# An antibody Fv on the FAD assembly factor SdhE: what each edit does at the interface

The target is SdhE from Pseudomonadota, a small helical protein that helps succinate dehydrogenase acquire its FAD cofactor. The binder is an antibody Fv, written here as its two chains, VH and VL. Structures and binding outcomes alike are computed, not measured.

Target sequence: MTNQALIKQIQYKFRRGLRETDILFEKFQANHFNSLTENELEELNQILEKTDQDMLALYIEKQCKNPTELEKKIMNYL

Starting design: VH: QVQLQESGAEVMKPGASVKISCKATGYSVSDNYMEWVKQRPGHGLEWIGEIRPYNGRTYYNEKFKGKATFTADTSSNTAYMQLSSLTSEDSAVYYCARLDNERAYWGQGTTLTVSS VL: DIELTQSPATLSVTPGDSVSLSCRASQSIELLLHWYQQKSHESPRLLIKYASELLSGIPSRFSGSGSGTDFTLSINSVETEDFGMYFCQQVDGLPFTFGGGTKLEIK

Structure prediction before any mutation:
């Protein structure tokens, strides 16, 4: 997958069906998205495949036990 | 369970304005965005645009700028679309929808007929 | 705006036939295409997201393929409940746009 194709998918996936996750990723996108490495973009694309309920539990309710460096960056925008 | 209930069918004269409502149940309209779609026989489906009620931001398809205006009222849990300066080309079924990457929720559609 | 062209406009088939519906984009949209079914007097129903990902609860006889500009919805062994309209939607660029639809009807 090209870097541009990956970015386009991520940008569409930032549109969340739950307010809490929608706000979280809007803030993350505004502050960090342009600085991500290709490896971080690949990881982000996979993270955004999670359901909003899984993300609520993991990131907003802080049930992620071993967060990656990218996941830590995401959770900073709570 | 999420449900979107639209207002009933409308018959309007050219030049008038109409306001179509979309009442949400099972969630608060301030909790997410709402999209609007037009469907005419022979023209398929047209995405009109979206509103995010929690911050009031809107995006309109250029084709519908000046025609459609989105609002929301959190006290009644209802989103609205106003169509102005009606012509026969505005005769269509209008859907409110909440389209996320996991599911799609659609209103039942509101039929608008514009005739003299 | 990104245009989506669906063909054929109408497909007349007998239950049990296998069919393919085409959606062609005016520019590359990568995998950012969704497929909807709409039965008479009903709202659209999402079947497939991102060209090939079948939504939960959709029968496995439905499948999607393609990338870039050429996309296909396939129905293996059409059932009577499958008759209706099928639309593709691109979500690569605003405004989002739909194809003109393919009517699947009984022969």
């Amino acid at each position: 997958m090209t870097n541009q194709a990956l970015i386009k998918q991520i940008q569409y996936k930032f549109r969340r069906g739950l307010r809490e996750t929608d706000i979280l990723f809007e803030k993350f996108q505004a502050n960090h998205f342009n600085s991500l490495t290709e490896n971080e973009l690949e990881e982000l694309n996979q993270i955004l495949e999670k359901t909003d309920q899984d993300m609520l539990a993991l990131y907003i309710e802080k049930q992620c036990k071993n967060p990656t460096e990218l996941e830590k960056k995401i959770m900073n925008y709570l | 369970q999420v449900q979107l209930q639209e207002s009933g069918a409308e018959v309007m004269k050219p030049g008038a304005s109409v306001k179509i409502s979309c009442k949400a149940t099972g969630y608060s309209v301030s909790d997410n965005y709402m999209e609007w779609v037009k469907q005419r026989p022979g023209h398929g489906l047209e995405w009109i645009g979206e509103i995010r009620p929690y911050n009031g931001r809107t995006y309109y398809n250029e084709k519908f700028k000046g025609k459609a205006t989105f609002t929301a009222d959190t006290s009644s849990n209802t989103a609205y679309m106003q169509l102005s300066s009606l012509t026969s080309e505005d005769s269509a079924v209008y859907y409110c929808a909440r389209l996320d990457n996991e599911r799609a929720y659609w209103g039942q559609g509101t039929t608008l007929t514009v005739s003299s | 705006d990104i245009e989506l062209t669906q063909s054929p406009a109408t497909l007349s088939v007998t239950p049990g036939d296998s069919v393919s519906l085409s959606c062609r984009a005016s520019q590359s949209i990568e995998l950012l295409l969704h497929w909807y079914q709409q039965k008479s007097h009903e709202s659209p129903r999402l079947l497939i997201k991102y060209a090939s990902e079948l939504l939960s609860g959709i029968p496995s006889r439905f499948s999607g393929s393609g990338s870039g500009t050429d996309f296909t919805l396939s129905i293996n062994s059409v059932e009577t409940e499958d008759f209706g309209m099928y639309f593709c939607q691109q979500v690569d660029g605003l405004p989002f746009t739909f194809g003109g639809g393919t009517k699947l009807e009984i022969k």

Residues are numbered sequentially along each chain, not by an antibody scheme.

The starting design sits across a strongly basic helical face of the target. VH covers the loop around target R15, R16 and G17. There, Y33 lies against both arginines, E50 forms a salt bridge with R15, and R52 and Y54 reach target D22. VH E102, in CDR-H3, sits near target T51 and D52. VL covers the neighboring helix: L32 packs against target K8 and Q9, Y50 against Y12 and K13, and D92 pairs its negative charge with K8. VL F96 fills in beside target Y12 and R15.

## 1. VH D31N and R52M, VL L32P

This mutant changes CDR-H1, CDR-H2 and CDR-L1 together, and its predicted affinity falls. In the incumbent, VH D31 only grazes target L18 and R19, R52 bridges to D22 while crowding R15, and VL L32 packs on K8 and Q9. The model places none of the three replacements with confidence, so their new contacts can't be read. Losing leucine's bulk beside the target helix may contribute, but the edits aren't separated. The starting design remains the incumbent.

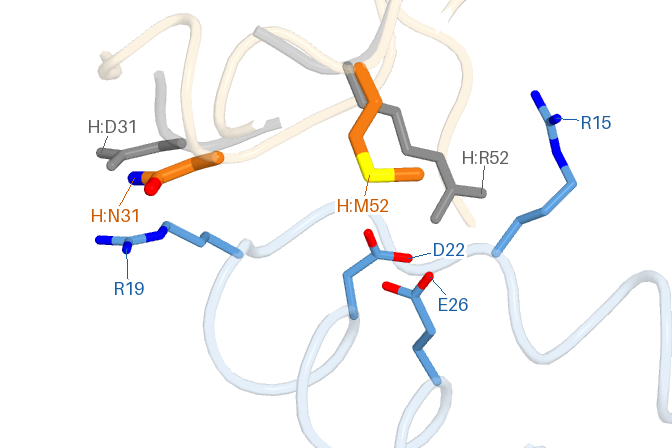
VH D31N and R52M laid onto the earlier design's pose, with the old side chains gray, the new ones orange, and target R15, R19, D22 and E26 blue. The close-ups each come from a single predicted structure, whose polar contacts are dashed; the text counts only contacts that most of the models share.

## 2. VH Y54E and N101Y

One edit falls in CDR-H2 and the other in CDR-H3; together they are predicted to be damaging. VH Y54 hydrogen-bonds to target D22, while N101 makes only slight contact with K13, R16 and L48. Neither new side chain has a trustworthy position. Y54E swaps an aromatic ring for an acid near the acidic D22, a plausible source of repulsion, though N101Y could share the blame. Neither edit is kept.

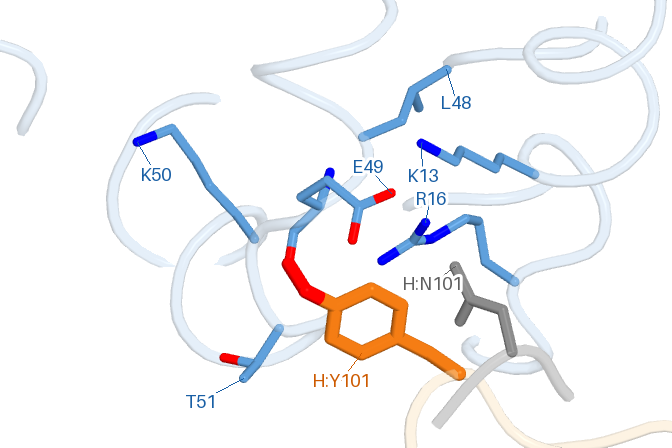
VH N101Y beside target K13, R16, L48, E49, K50 and T51.

## 3. VH D31E

Lengthening this CDR-H1 acid by one carbon is predicted to be tolerated, with essentially no change in affinity. D31 has only a light touch on target L18 and R19. E31 packs against R19, and the backbones of the two residues hydrogen-bond, but the new acid also comes near target E20. Attraction to R19 and repulsion from E20 may roughly cancel. The incumbent keeps D31.

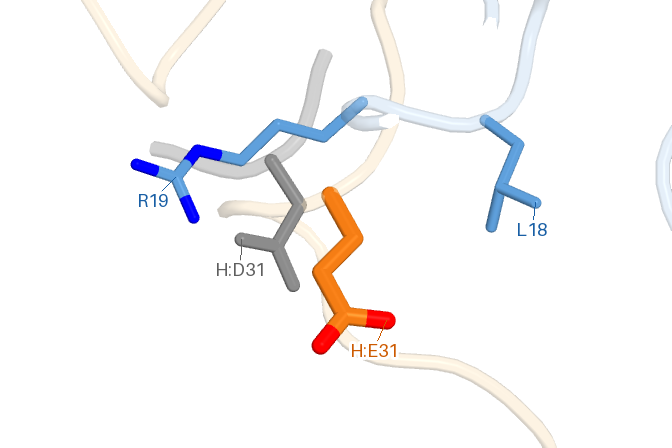
VH D31E beside target L18 and R19.

## 4. VH Y33Q

Here a CDR-H1 tyrosine becomes glutamine, and predicted affinity stays about level. Y33 lies against target R15 and R16; Q33 retains only marginal contact with R16 and G17. The lost packing would suggest a penalty, yet none appears, and the contacts don't say why. Perhaps a polar side chain is comfortable enough at this charged, water-exposed edge. The incumbent still carries Y33.

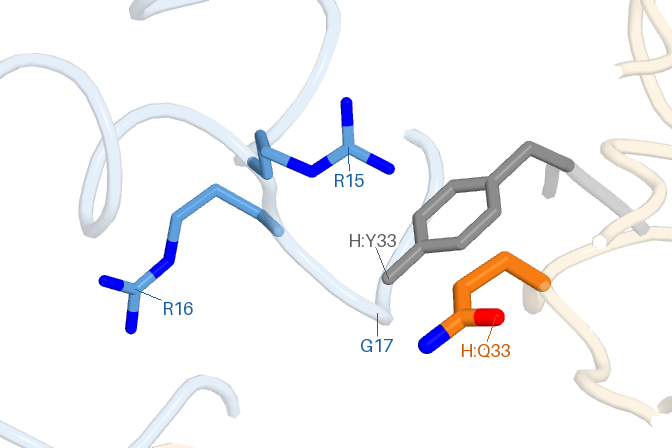
VH Y33Q beside target R15, R16 and G17.

## 5. VH Y33R, E50Y and Y54M

This mutant rewrites three neighboring positions in CDR-H1 and CDR-H2, and it is predicted to be severely damaging. The incumbent uses Y33 against target R15 and R16, E50 in a salt bridge with R15, and Y54 in a hydrogen bond to D22. No replacement settles into a reliable position. The set removes an acid and adds an arginine opposite a basic patch, so charge repulsion is a reasonable suspicion, although no single edit can be held responsible. All three are dropped.

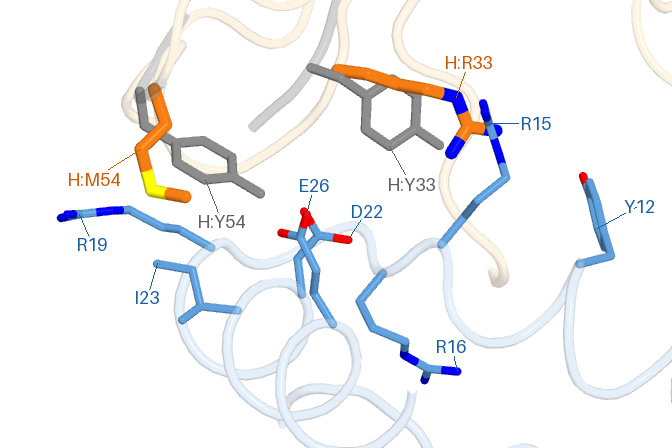
VH Y54M and Y33R laid onto the earlier design's pose, with target Y12, R15, R16, R19, D22, I23 and E26.

## 6. VH Y54R, VL L32G

With an arginine in CDR-H2 and a glycine in CDR-L1, the mutant's predicted affinity drops. VH Y54 had its hydrogen bond to target D22, and VL L32 its packing on K8 and Q9; the modelled positions of both replacements are too uncertain to interpret. R54 could in principle attract D22, so charge alone doesn't account for the result. The loss of side-chain packing at both sites is a likelier reason, with the shares unknown. The incumbent stands.

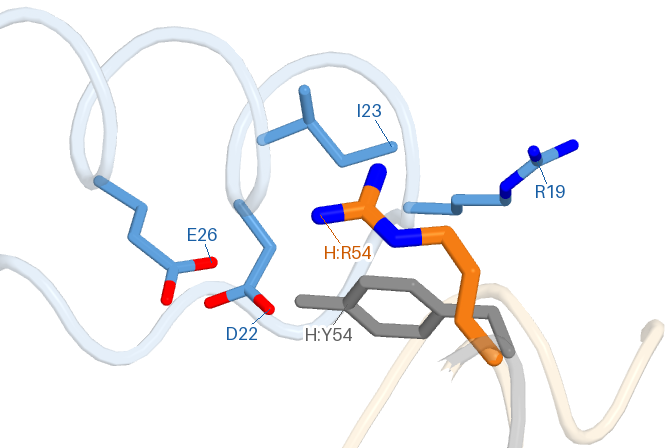
VH Y54R laid onto the earlier design's pose, with target R19, D22, I23 and E26.

## 7. VH N32H

A single CDR-H1 edit turns asparagine into histidine, and it is predicted to be strongly advantageous. N32 packs on target G17; H32 instead has a hydrogen bond between its backbone and that of G17. Nearby, VH R52 now packs on G17 and N101 on E49, while E102 gives up T51. Histidine's larger, aromatic side chain may help settle the loop, but these modest contact changes don't fully explain so large a gain. H32 is carried forward in the new incumbent.

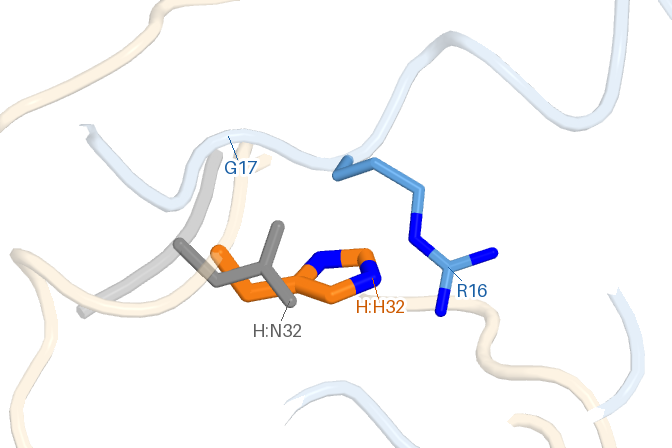
VH N32H, with the old binder laid onto the new pose, beside target R16 and G17.

## 8. VL Y50E and D92S

Two light-chain positions change here, in CDR-L2 and CDR-L3, and predicted affinity falls sharply. VL Y50 packs across target Q9, Y12 and K13, while D92 both packs on K8 and forms a salt bridge with it. Neither substitute is placed confidently. Serine has no charge with which to answer the lysine, which probably costs something, but the effect of Y50E can't be split off. Both original residues stay.

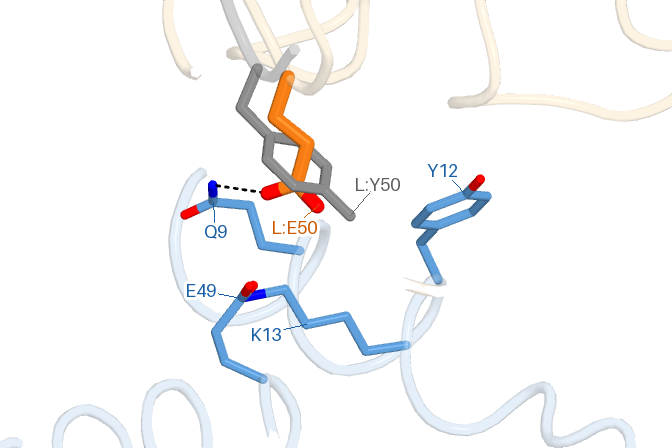
VL Y50E beside target Q9, Y12, K13 and E49.

## 9. VH Y54D

This CDR-H2 edit stands alone, and the prediction is heavily damaging. In the incumbent, Y54 spreads over target G17, L18, R19 and D22 and also hydrogen-bonds to D22. D54 has no dependable modelled position. Aspartate is too small to replace that broad aromatic packing, and its negative charge is poorly suited to a spot beside D22. Because nothing else changes, the loss belongs to this edit. Y54 stays.

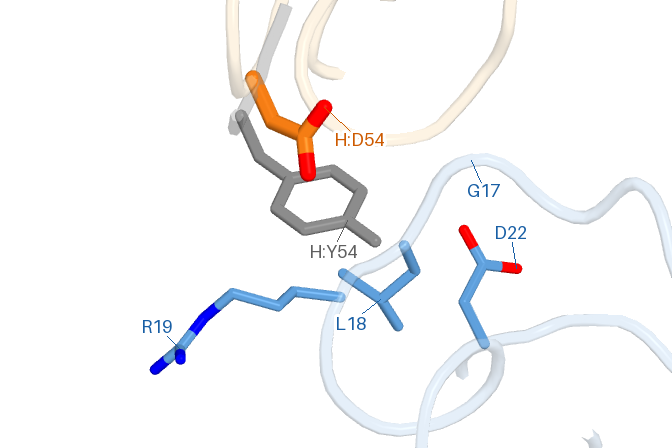
VH Y54D beside target G17, L18, R19 and D22.

## 10. VH R52S

Trimming this CDR-H2 arginine to serine is predicted to be close to neutral. R52 packs on target G17 and bridges to D22, but sits uncomfortably near the like-charged R15. S52 barely reaches G17. Around it, VH H32 loses its backbone bond to G17, Y33 its hydrogen bond to R15, and R57 its salt bridge with E26, while Y33 gains packing on G17 and VL L94 on R15. Relief from the R15 repulsion may offset the lost salt bridges. The incumbent retains R52.

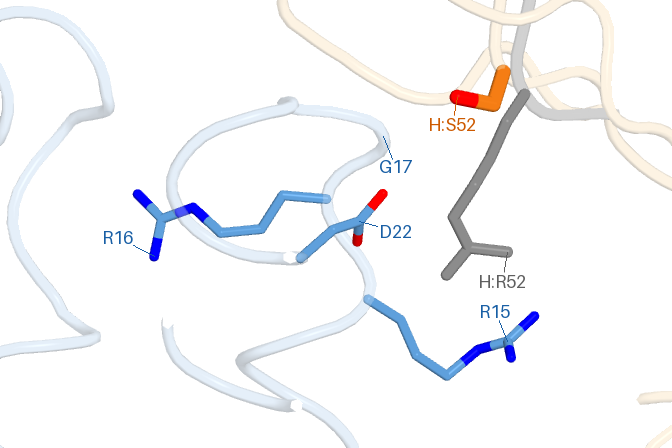
VH R52S beside target R15, R16, G17 and D22.

## 11. VH D31E and E102L

D31E returns, now on the H32 background and joined by a CDR-H3 change from glutamate to leucine. Together they are predicted to be advantageous. The contacts offer little explanation: residue 31 packs on target L18 before and after, and residue 102 has no steady contact either way. Removing an acid from the neighborhood of target E49 and D52 may ease repulsion, but that is only an inference, and the pair isn't separated. E31 and L102 both join the incumbent.

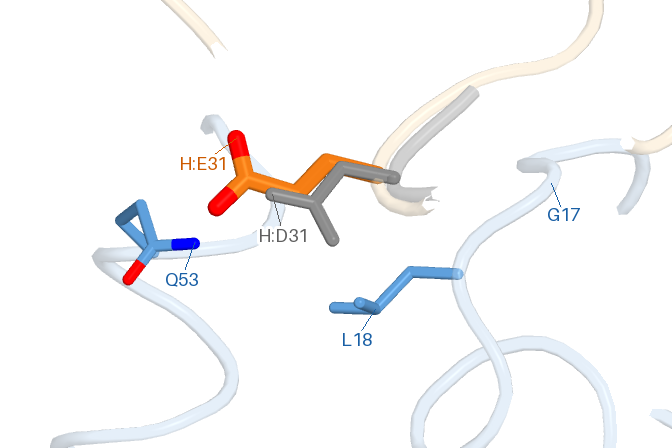
VH D31E beside target G17, L18 and Q53.

## 12. VH Y33F and Y54L, VL Y50W

Three tyrosines are replaced at once, and the mutant is predicted to be far weaker. F33 keeps its place on target R15 and R16, and VL W50 still covers Q9 and Y12 but no longer K13. VH L54 shrinks a four-residue footprint to L18 alone and loses the hydrogen bond to D22. Elsewhere, VH E31 leaves L18 and H32 loses its backbone bond to G17, despite new contacts from VH L102 to E49 and VL E30 to T2. Leucine's lack of a ring and hydroxyl may matter most, though the trial can't prove it. The tyrosines remain.

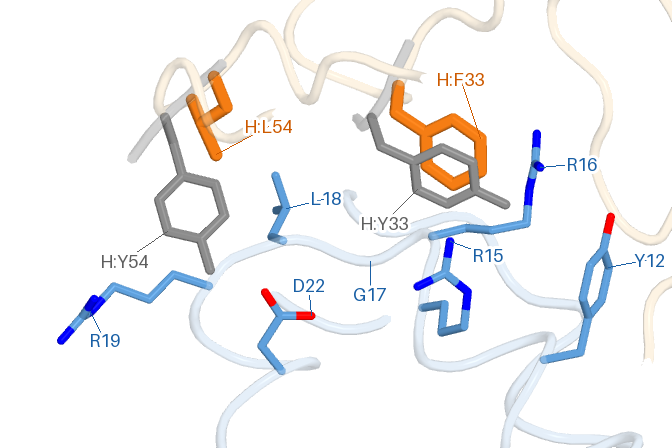
VH Y54L and Y33F beside target Y12, R15, R16, G17, L18, R19 and D22.

## 13. VH N101H

At this CDR-H3 position, histidine replaces asparagine with no real change in predicted affinity. N101 packs on target E49. H101 adds packing on K13, a hydrogen bond to R16 and another from its side chain to the backbone of L48. That richer list brings no predicted benefit, perhaps because the new polar contacts merely replace contacts with water. On this evidence, N101 stays in the incumbent.

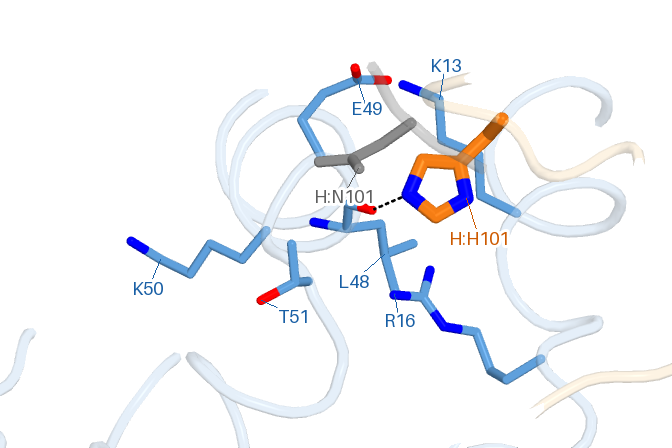
VH N101H beside target K13, R16, L48, E49, K50 and T51.

## 14. VH N55D, D100S and N101H

N101H reappears, accompanied by one edit in CDR-H2 and another in CDR-H3, and this time predicted affinity rises. H101 packs on target Y12 and K13 and again bonds to the backbone of L48. D55 lightly touches R19, and S100 just meets Y12; neither position had steady contact before. VH Y33 also gains G17, L102 gains E49, and the backbone of Y54 hydrogen-bonds to R19. An acid near R19 is plausibly favorable, but since N101H alone was neutral, the gain rests on the other edits or on the combination. All three are carried forward.

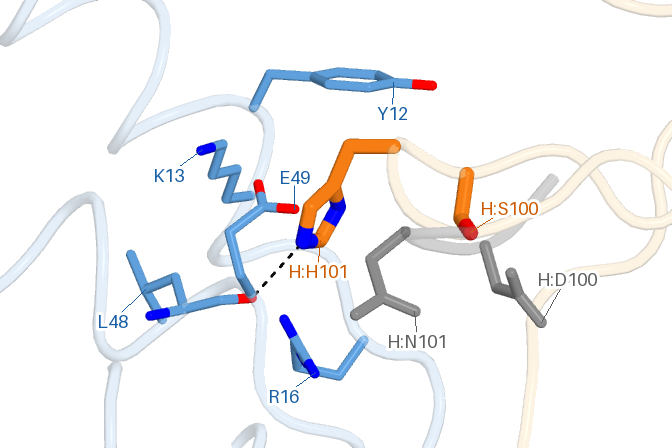
VH N101H and D100S, with the old binder laid onto the new pose, beside target Y12, K13, R16, L48 and E49.

## 15. VH D55W, VL Y50M

This mutant puts tryptophan in CDR-H2 and methionine in CDR-L2, and it is predicted to be damaging. The direct contacts look respectable: VH W55 hydrogen-bonds to target D22, and VL M50 covers the same Q9, Y12 and K13 as the tyrosine. However, VH E31 loses L18, H32 its backbone bond to G17, and Y54 its packing on G17. Bulky tryptophan may disturb this crowded loop, but the light-chain edit could also contribute. Neither edit is adopted.

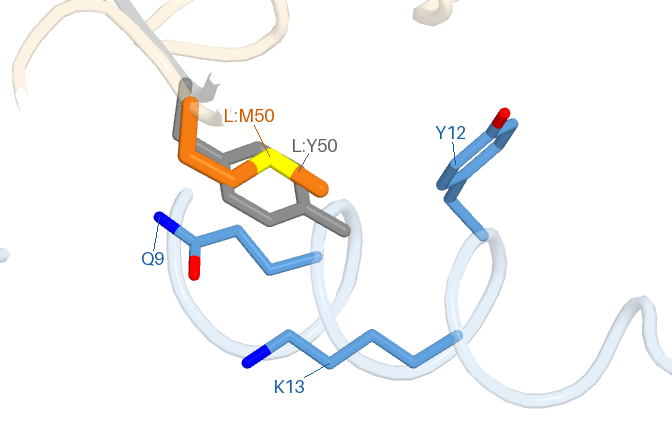
VL Y50M beside target Q9, Y12 and K13.

## The final design

The best design overall is the incumbent from trial 14, carrying VH D31E, N32H, N55D, D100S, N101H and E102L, with VL unchanged. Its predicted affinity is far higher than that of the starting design.

Final design: VH: QVQLQESGAEVMKPGASVKISCKATGYSVSEHYMEWVKQRPGHGLEWIGEIRPYDGRTYYNEKFKGKATFTADTSSNTAYMQLSSLTSEDSAVYYCARLSHLRAYWGQGTTLTVSS VL: DIELTQSPATLSVTPGDSVSLSCRASQSIELLLHWYQQKSHESPRLLIKYASELLSGIPSRFSGSGSGTDFTLSINSVETEDFGMYFCQQVDGLPFTFGGGTKLEIK

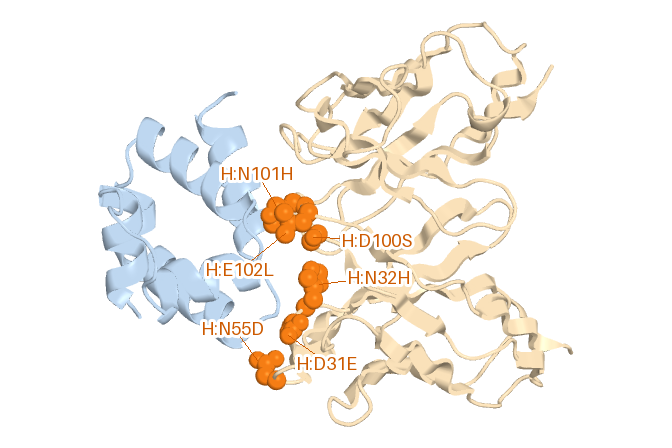
The whole final complex, with the target pale blue, the binder pale orange, and the side chains that differ from the start shown as orange spheres.

## What this target wants from a binder

The predictions favor a binder that closes around target G17 with VH and lies along the K8 to K13 helix with VL. The clearest requirement is VH Y54, whose broad aromatic side chain covers G17 to D22. Aspartate there is heavily penalized on its own, and glutamate, arginine, methionine and leucine all appear in losing combinations. The clearest improvement is histidine at VH 32, beside G17.

Acids suit the basic parts of the surface. VH E50 pairs with target R15 and VL D92 with K8; both were lost only in failing combinations, so keeping them is sensible but not proven essential. Near target E49 and D52, the predictions lean toward a neutral CDR-H3, with L102 and H101 in the final design, though their individual benefits are unproven or context-dependent.

Some positions are forgiving. VH Y33 accepts glutamine and R52 accepts serine with little predicted cost, at least in the backgrounds tried. In VL, Y50 and L32 are best left alone, since every mutant that changed either one lost, always alongside other edits. Above all, a longer list of contacts is no guarantee of stronger predicted binding: N101H gained several and, alone, changed almost nothing.